The target is an Hpt domain-containing protein from Zooshikella.

Target sequence: MEHIDLAALQELQEVMEDEYNQLVETFIRDSEQRIAAMDEALAEHDAEQMRELAHSLKGSCLNMFITPLAHLAREIENLARERQLEPISPLILGLQQEFKTVSRLLKETLTD

Starting binder: MLSSEEKKEKEIKKLIKKLKFLAVFFFGVIANDDDDDDDDDDGNRFARIVLRVMNRRAKELIELLSQ

Computed backbone of the complex, before any changes:
Amino acid sequence: MEHIDLAALQELQEVMEDEYNQLVETFIRDSEQRIAAMDEALAEHDAEQMRELAHSLKGSCLNMFITPLAHLAREIENLARERQLEPISPLILGLQQEFKTVSRLLKETLTD
Amino acid sequence: MLSSEEKKEKEIKKLIKKLKFLAVFFFGVIANDDDDDDDDDDGNRFARIVLRVMNRRAKELIELLSQ
């Protein structure tokens, strides 16, 4: 299973040139904040906030060609839309584990 | 081996290819961020970076065409 479409990311890197690192760093920082906010939304039983966070994370992952993480976010979005928060807790754990792998791989693509 | 004009034509084709990629990518970013629930800085920041790069490549192309 490919965590990131590296061929697509490499083409993005070639096109973005000097701004590629900024794009990656922005994705990582924003994703970390969204994932942390998901823990808070779950604790507060805030289904609408959970849906919004998952939707935003899904979109960001698709933009960066990170499909497995996007699919996890989509599952959380769908459950939150139905206000089914209990099944989301183990999905957030899986999301955090996948993001850790994705973040490490993205950092390995950074250039100086 | 390449003449000055051939180097210019090659560079123009290269910029057009990059702009085509950026345009498709930018529309994808806009489509994924076009949810009314997220009109704050996070979505705008990603699109702003991409738009800045598109503007720079477009300026480079215009300059080459003006030579």
């Amino acid at each position: 299973m490919e965590h990131i479409d590296l061929a697509a990311l490499q083409e993005l890197q070639e096109v973005m040139e000097d701004e590629y690192n900024q794009l990656v760093e922005t994705f990582i920082r924003d994703s970390e904040q969204r994932i942390a906010a998901m823990d808070e939304a779950l604790a507060e039983h805030d289904a609408e906030q959970m849906r919004e966070l998952a939707h935003s994370l899904k979109g960001s992952c698709l933009n960066m060609f990170i499909t497995p993480l996007a699919h996890l976010a989509r599952e959380i979005e769908n459950l939150a839309r139905e206000r089914q928060l209990e099944p989301i807790s183990p999905l957030i754990l899986g999301l955090q584990q996948e993001f850790k792998t994705v973040s490490r791989l993205l950092k390995e693509t950074l250039t100086d | 081996m390449l003449s000055s004009e051939e180097k210019k034509e090659k560079e123009i084709k290269k910029l057009i290819k990059k702009l085509k990629f950026l345009a498709v990518f930018f529309f994808g970013v806009i489509a994924n961020d076009d949810d009314d629930d997220d009109d704050d800085d996070d979505g705008n920041r990603f699109a702003r970076i991409v738009l800045r790069v598109m503007n720079r490549r477009a300026k480079e192309l215009i300059e080459l065409l003006s030579q």

All structures and binding effects here come from computation, not measurement.

## Variant 1

The short version for K18S/F21A/L22S/F25L: much worse predicted binding than the starting design, which serves as the reference. In the reference, these four first-helix residues pack against a largely hydrophobic target patch that includes Leu12, Val15, Leu23 and Phe65. The variant has no reliable pose, perhaps because smaller side chains leave this patch uncovered.

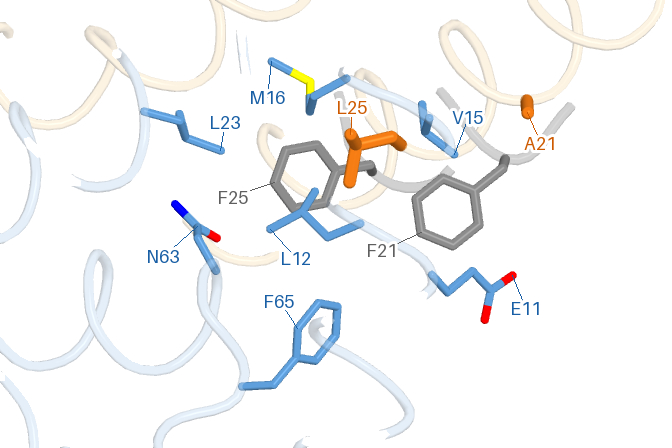
F25L and F21A near target Leu12, Val15 and Phe65, with old side chains gray, new ones orange and target residues blue. Throughout, dashed lines are the polar contacts of just the one model drawn; a bond that most other predictions lack is treated as absent in the text.

## Variant 2

Judged against the reference, G28T/R52Q/V53W/R56K confers greatly diminished predicted binding. Binder Val53 originally rests on target Met16 and Glu19, while the flanking arginines bond to target Gln22 and Glu19. Tryptophan may be too bulky here, but no dependable pose emerges to support that.

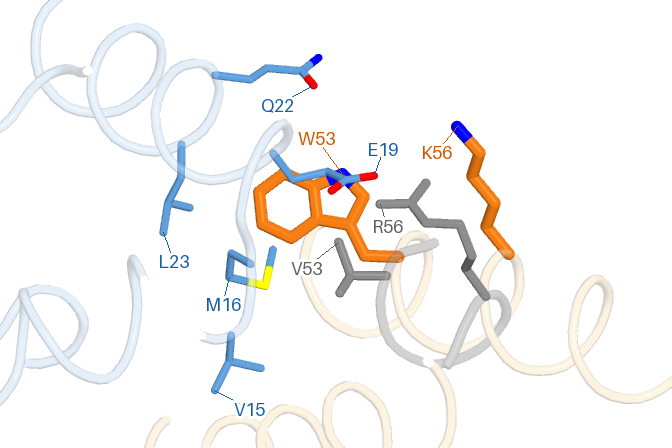
V53W and R56K beside target Met16, Glu19 and Gln22.

## Variant 3

F21M/F46W/I49V sharply lowers predicted affinity. In the reference, binder Phe46 nestles among target Leu23, Thr26, Phe27 and Met64, with binder Ile49 alongside. Enlarging one and shortening the other may spoil the fit, although the variant cannot be placed with confidence.

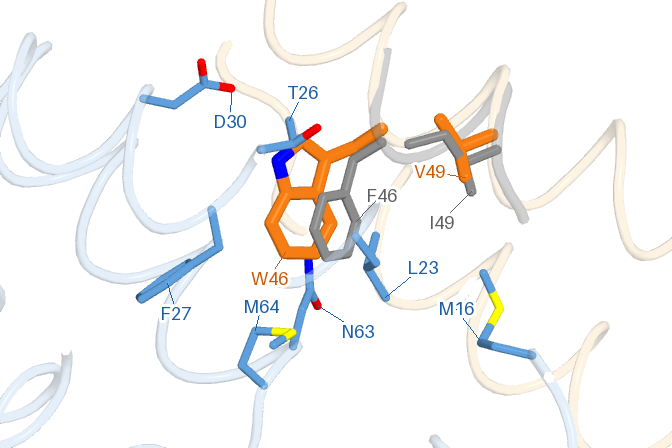
F46W and I49V near target Leu23, Thr26, Phe27 and Met64.

## Variant 4

In the model, F21H/F25M/D37N/R56E appears unfavorable to binding. Binder His21 lacks the old contact with target Leu12, and Met25 keeps Leu12 but loses Leu23 and Phe65. Reversing the binder's charge at 56 also removes that residue's salt bridge to target Glu19.

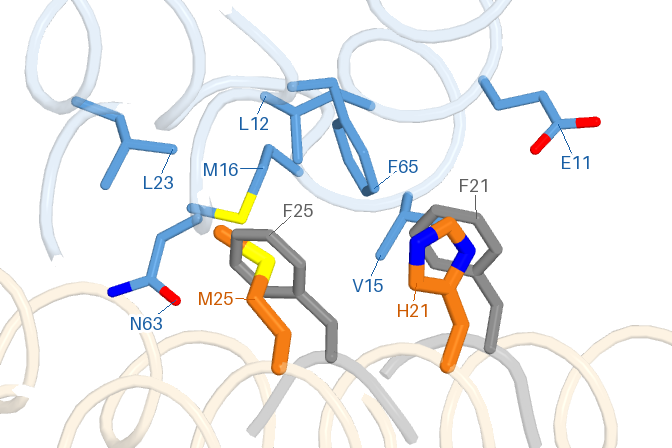
F25M and F21H facing target Glu11, Leu12 and Val15.

## Variant 5

With F21M/F25L/D42N/R45L, affinity is expected to decrease. Binder Met21 preserves the old contacts, but Leu25 leaves the hydrophobic patch for target Asn63. Binder Leu45 still touches target Thr26 but cannot pair with Asp30. Either loss could matter.

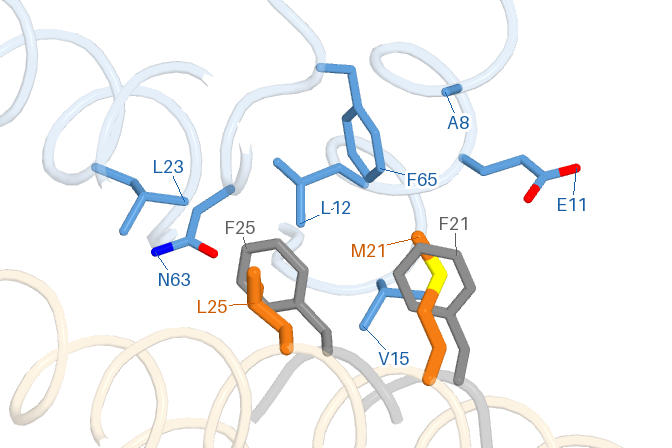
F21M and F25L with target Leu12, Val15 and Asn63.

## Variant 6

The F21W/N32D/I49L variant, modelled with the target, is seemingly a weaker binder. Its Trp21 adds a hydrogen bond to target Glu11, but Asp32 loses the asparagine's bonds to target Asn63 and the Gly59 backbone. Aspartate's side chain cannot donate hydrogen bonds as an amide does. Binder Leu49 also lets go of target Glu19.

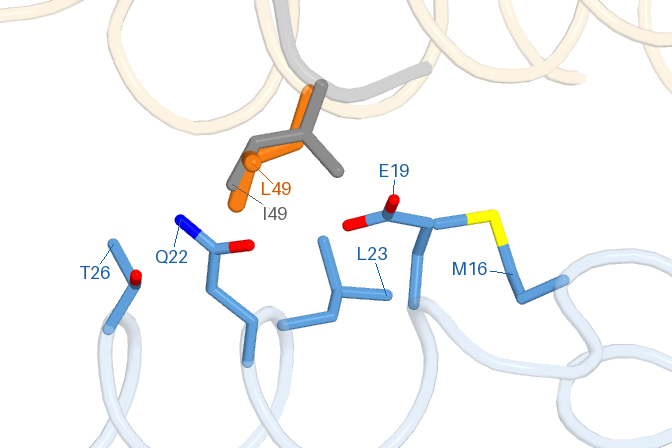
I49L beside target Glu19, Gln22 and Leu23.

## Variant 7

For F21W/F46Y/I49M/V53E, the predicted result is far worse binding. No trustworthy pose is found, so the reasons are conjecture. Binder Tyr46 would bring a hydroxyl into phenylalanine's largely nonpolar site, and Glu53 would put negative charge beside target Glu19.

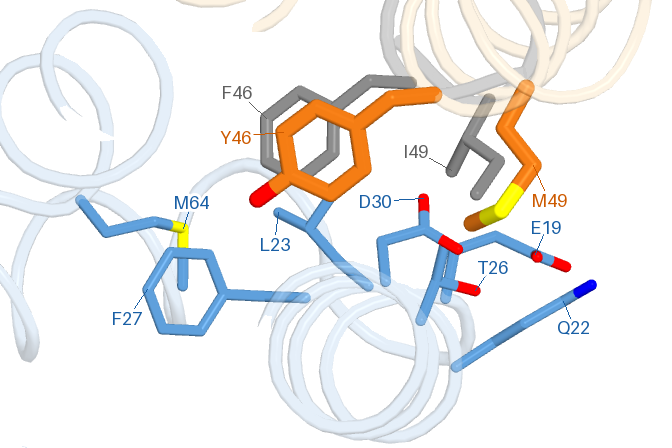
F46Y and I49M near target Leu23, Phe27 and Met64.

## Variant 8

Relative to the reference, V29N/N32Y/D37K/D38S confers diminished predicted binding. Binder Asn29 only grazes target Asn63, where valine packed, and Tyr32 gives up the asparagine's hold on target Gly59 and Asn63. Neither new loop residue makes a lasting contact in return.

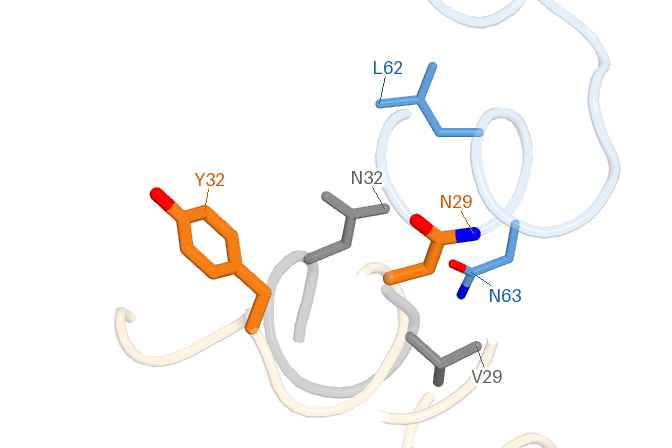
N32Y and V29N near target Leu62 and Asn63, with the old binder overlaid on the new pose.

## Variant 9

I49L/R56Y/R57K lowers the computed affinity. Binder Lys57 retains the salt bridge to target Glu17, but uncharged Tyr56 loses the one to Glu19, a contact Leu49 also drops. Binder Arg52 pairs with Glu19 instead, apparently without making up the difference.

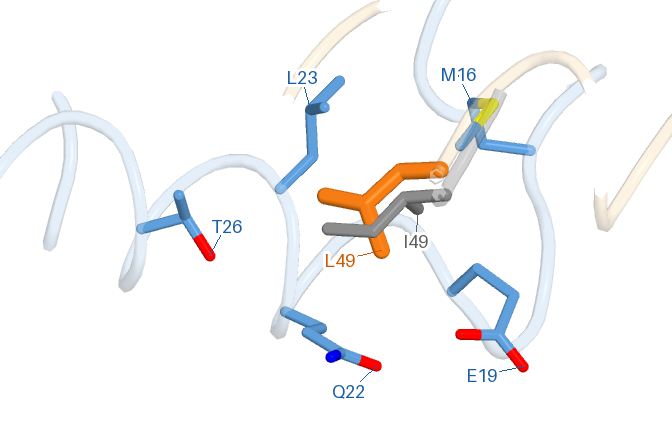
I49L alongside target Met16, Glu19, Gln22 and Leu23.

## Variant 10

F21Y/G28D/D33F/D41P appears favorable to predicted binding, and the variant becomes the reference. Binder Tyr21 keeps phenylalanine's contacts, Asp28 only brushes target Asn63, and Phe33 and Pro41 have no steady partner.

The gains lie elsewhere: binder Asp36 pairs with target Arg51, Asp40 hydrogen-bonds to Ser56, and Asp42 packs against Asp30. Binder Phe25, meanwhile, loses target Leu23 and Phe65. The mutations may reposition the acidic loop, but none can be credited individually.

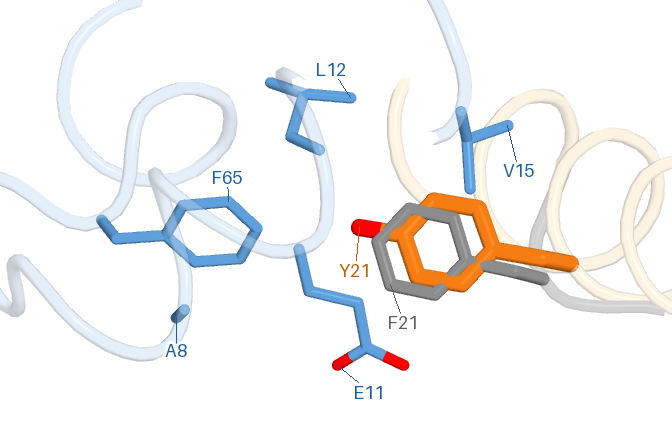
F21Y against target Glu11, Leu12 and Val15.

## Variant 11

With D37P/V50T/R52K, affinity is expected to stay about the same. Binder Lys52 trades a hydrogen bond with target Gln22 for a salt bridge with Glu19. New packing by binder Pro37 on target Glu52 and Thr50 on Met16 brings no evident net gain, and the reference stands.

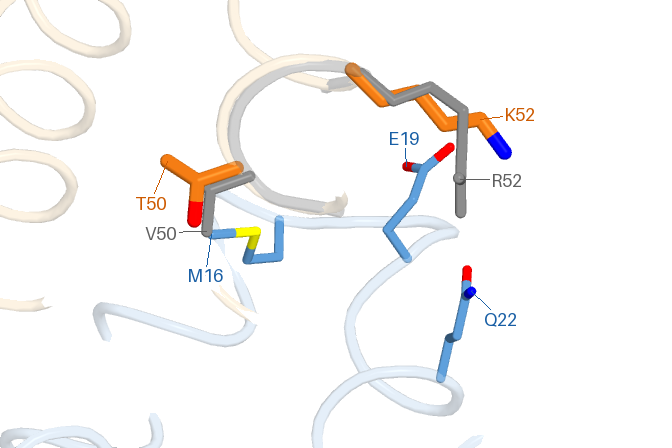
R52K and V50T near target Met16, Glu19 and Gln22.

## Variant 12

The modelled D35I/D42P/I49F/V53G variant looks a much weaker binder. Its Phe49 reaches target Thr26, but Gly53, having no side chain, abandons Met16 and scarcely meets Glu19. Glycine may also loosen the helix. Salt bridges from binder positions 42 and 36 to target Arg34 and Arg51 disappear as well.

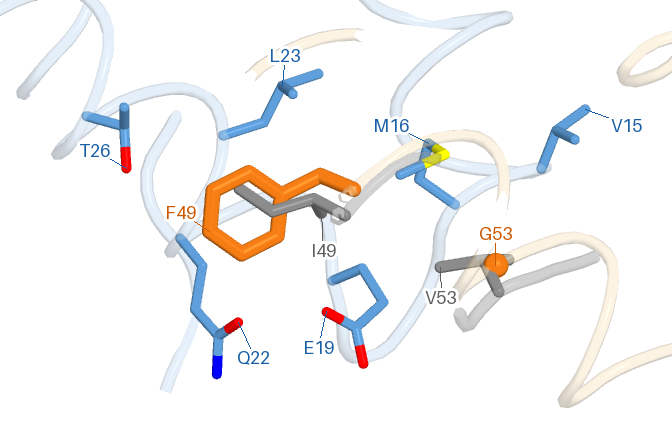
I49F and V53G facing target Met16, Glu19, Leu23 and Thr26.

## Variant 13

In short, D36S/D37P/D42T is predicted to bind better, and these mutations are carried into the reference. The original binder Asp42 pairs with target Arg34 but sits beside the like-charged Asp30. Neutral Thr42 hydrogen-bonds to both, plausibly relieving repulsion, though its effect is not isolated. Binder Ser36 forfeits the bridge to target Arg51 and Pro37 has no steady contact, while Phe25 regains target Leu23 and Phe46 adds Ser60.

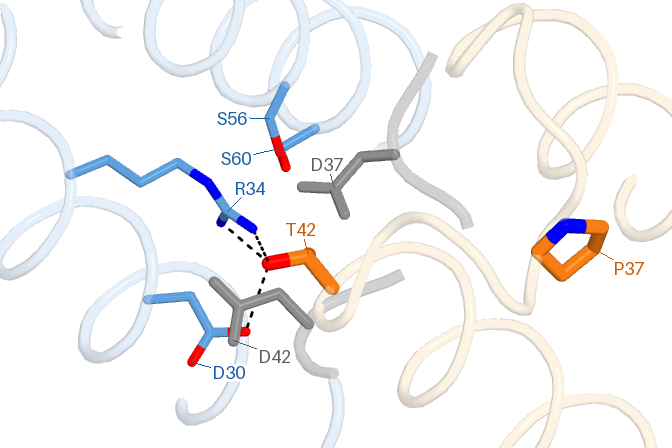
D42T and D37P with target Asp30, Arg34, Ser56 and Ser60.

## Variant 14

Against the updated reference, K18Y/F25M/N32V/F33Y confers diminished predicted binding. Binder Phe33 packs on target Ser56, Gly59 and Ser60 in the reference, whereas Tyr33 finds no stable contact, perhaps for lack of room for its hydroxyl. Binder Tyr18 loses the bridge to target Glu17, Met25 retains only Leu12, and Val32 cannot hydrogen-bond to Asn63.

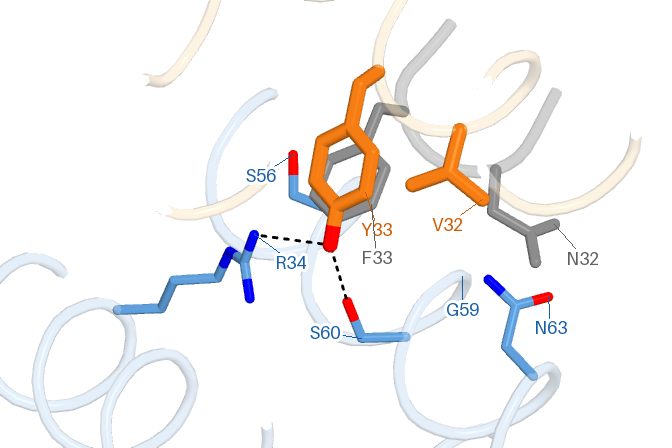
N32V and F33Y near target Ser56, Gly59 and Asn63, with the old binder superposed on the new pose.

## Variant 15

N32A/I49L/R52K leaves predicted affinity about unchanged and is not carried forward. Binder Leu49 keeps isoleucine's contacts this time, and Lys52 again pairs with target Glu19. Binder Ala32 loses the hydrogen bond to target Asn63, but the backbone of binder Asp28 supplies one, possibly compensating.

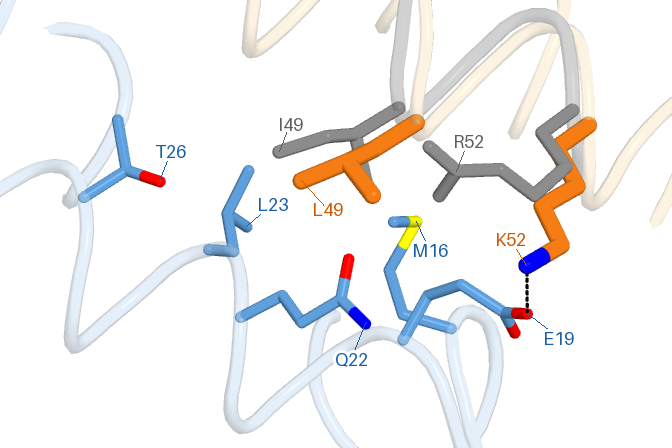
I49L and R52K next to target Glu19, Gln22 and Leu23.

## Variant 16

In the model, K18T/R45K/I49T seems strongly unfavorable to binding. Binder Lys45 preserves arginine's contacts, but Thr18 loses the bridge to target Glu17. Binder Thr49 hydrogen-bonds to target Gln22 yet offers Leu23 less hydrophobic surface. Nearby, binder Phe46 slips from target Phe27 and Ser60, suggesting a looser core.

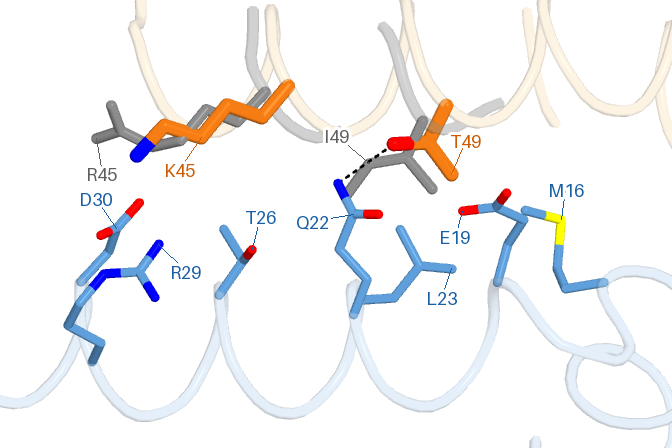
I49T and R45K near target Gln22, Leu23, Thr26 and Asp30.

## What the target favors

The best design is variant 13, which combines F21Y/G28D/D33F/D41P with D36S/D37P/D42T. It has a confidently modelled interface and is predicted to bind far better than the start.

Final binder: MLSSEEKKEKEIKKLIKKLKYLAVFFFDVIANFDDSPDDDPTGNRFARIVLRVMNRRAKELIELLSQ

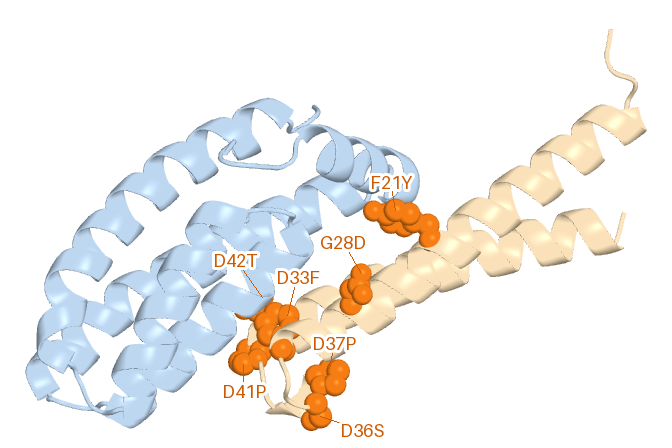
The final complex, with the target pale blue, the binder pale orange and side chains changed from the start as orange spheres.

Because mutations always come in groups, preferences at single positions are inferences. The predictions favor a hydrophobic core on the binder: tyrosine or phenylalanine at 21 over target Leu12 and Val15, Phe25 near Leu12 and Leu23, and Phe46 against Phe27 and Met64. Binder Phe33 covers target Gly59, while isoleucine or leucine at 49 and valine at 53 cover Leu23 and Met16.

Around this core, they favor positive binder residues facing target acids: Lys18 and Arg57 at Glu17, Arg56 at Glu19, and Arg45 at Asp30. Neutral Thr42 suits the target's mixed Asp30 and Arg34 pair. Binder position 52 tolerates lysine, and position 32 can accept alanine in place of asparagine.

The changes to avoid are replacing binder Phe25, Phe46 or Val53, making position 49 polar, and removing the positive charge at 18 or 56. Every variant containing one of these is predicted to bind less well.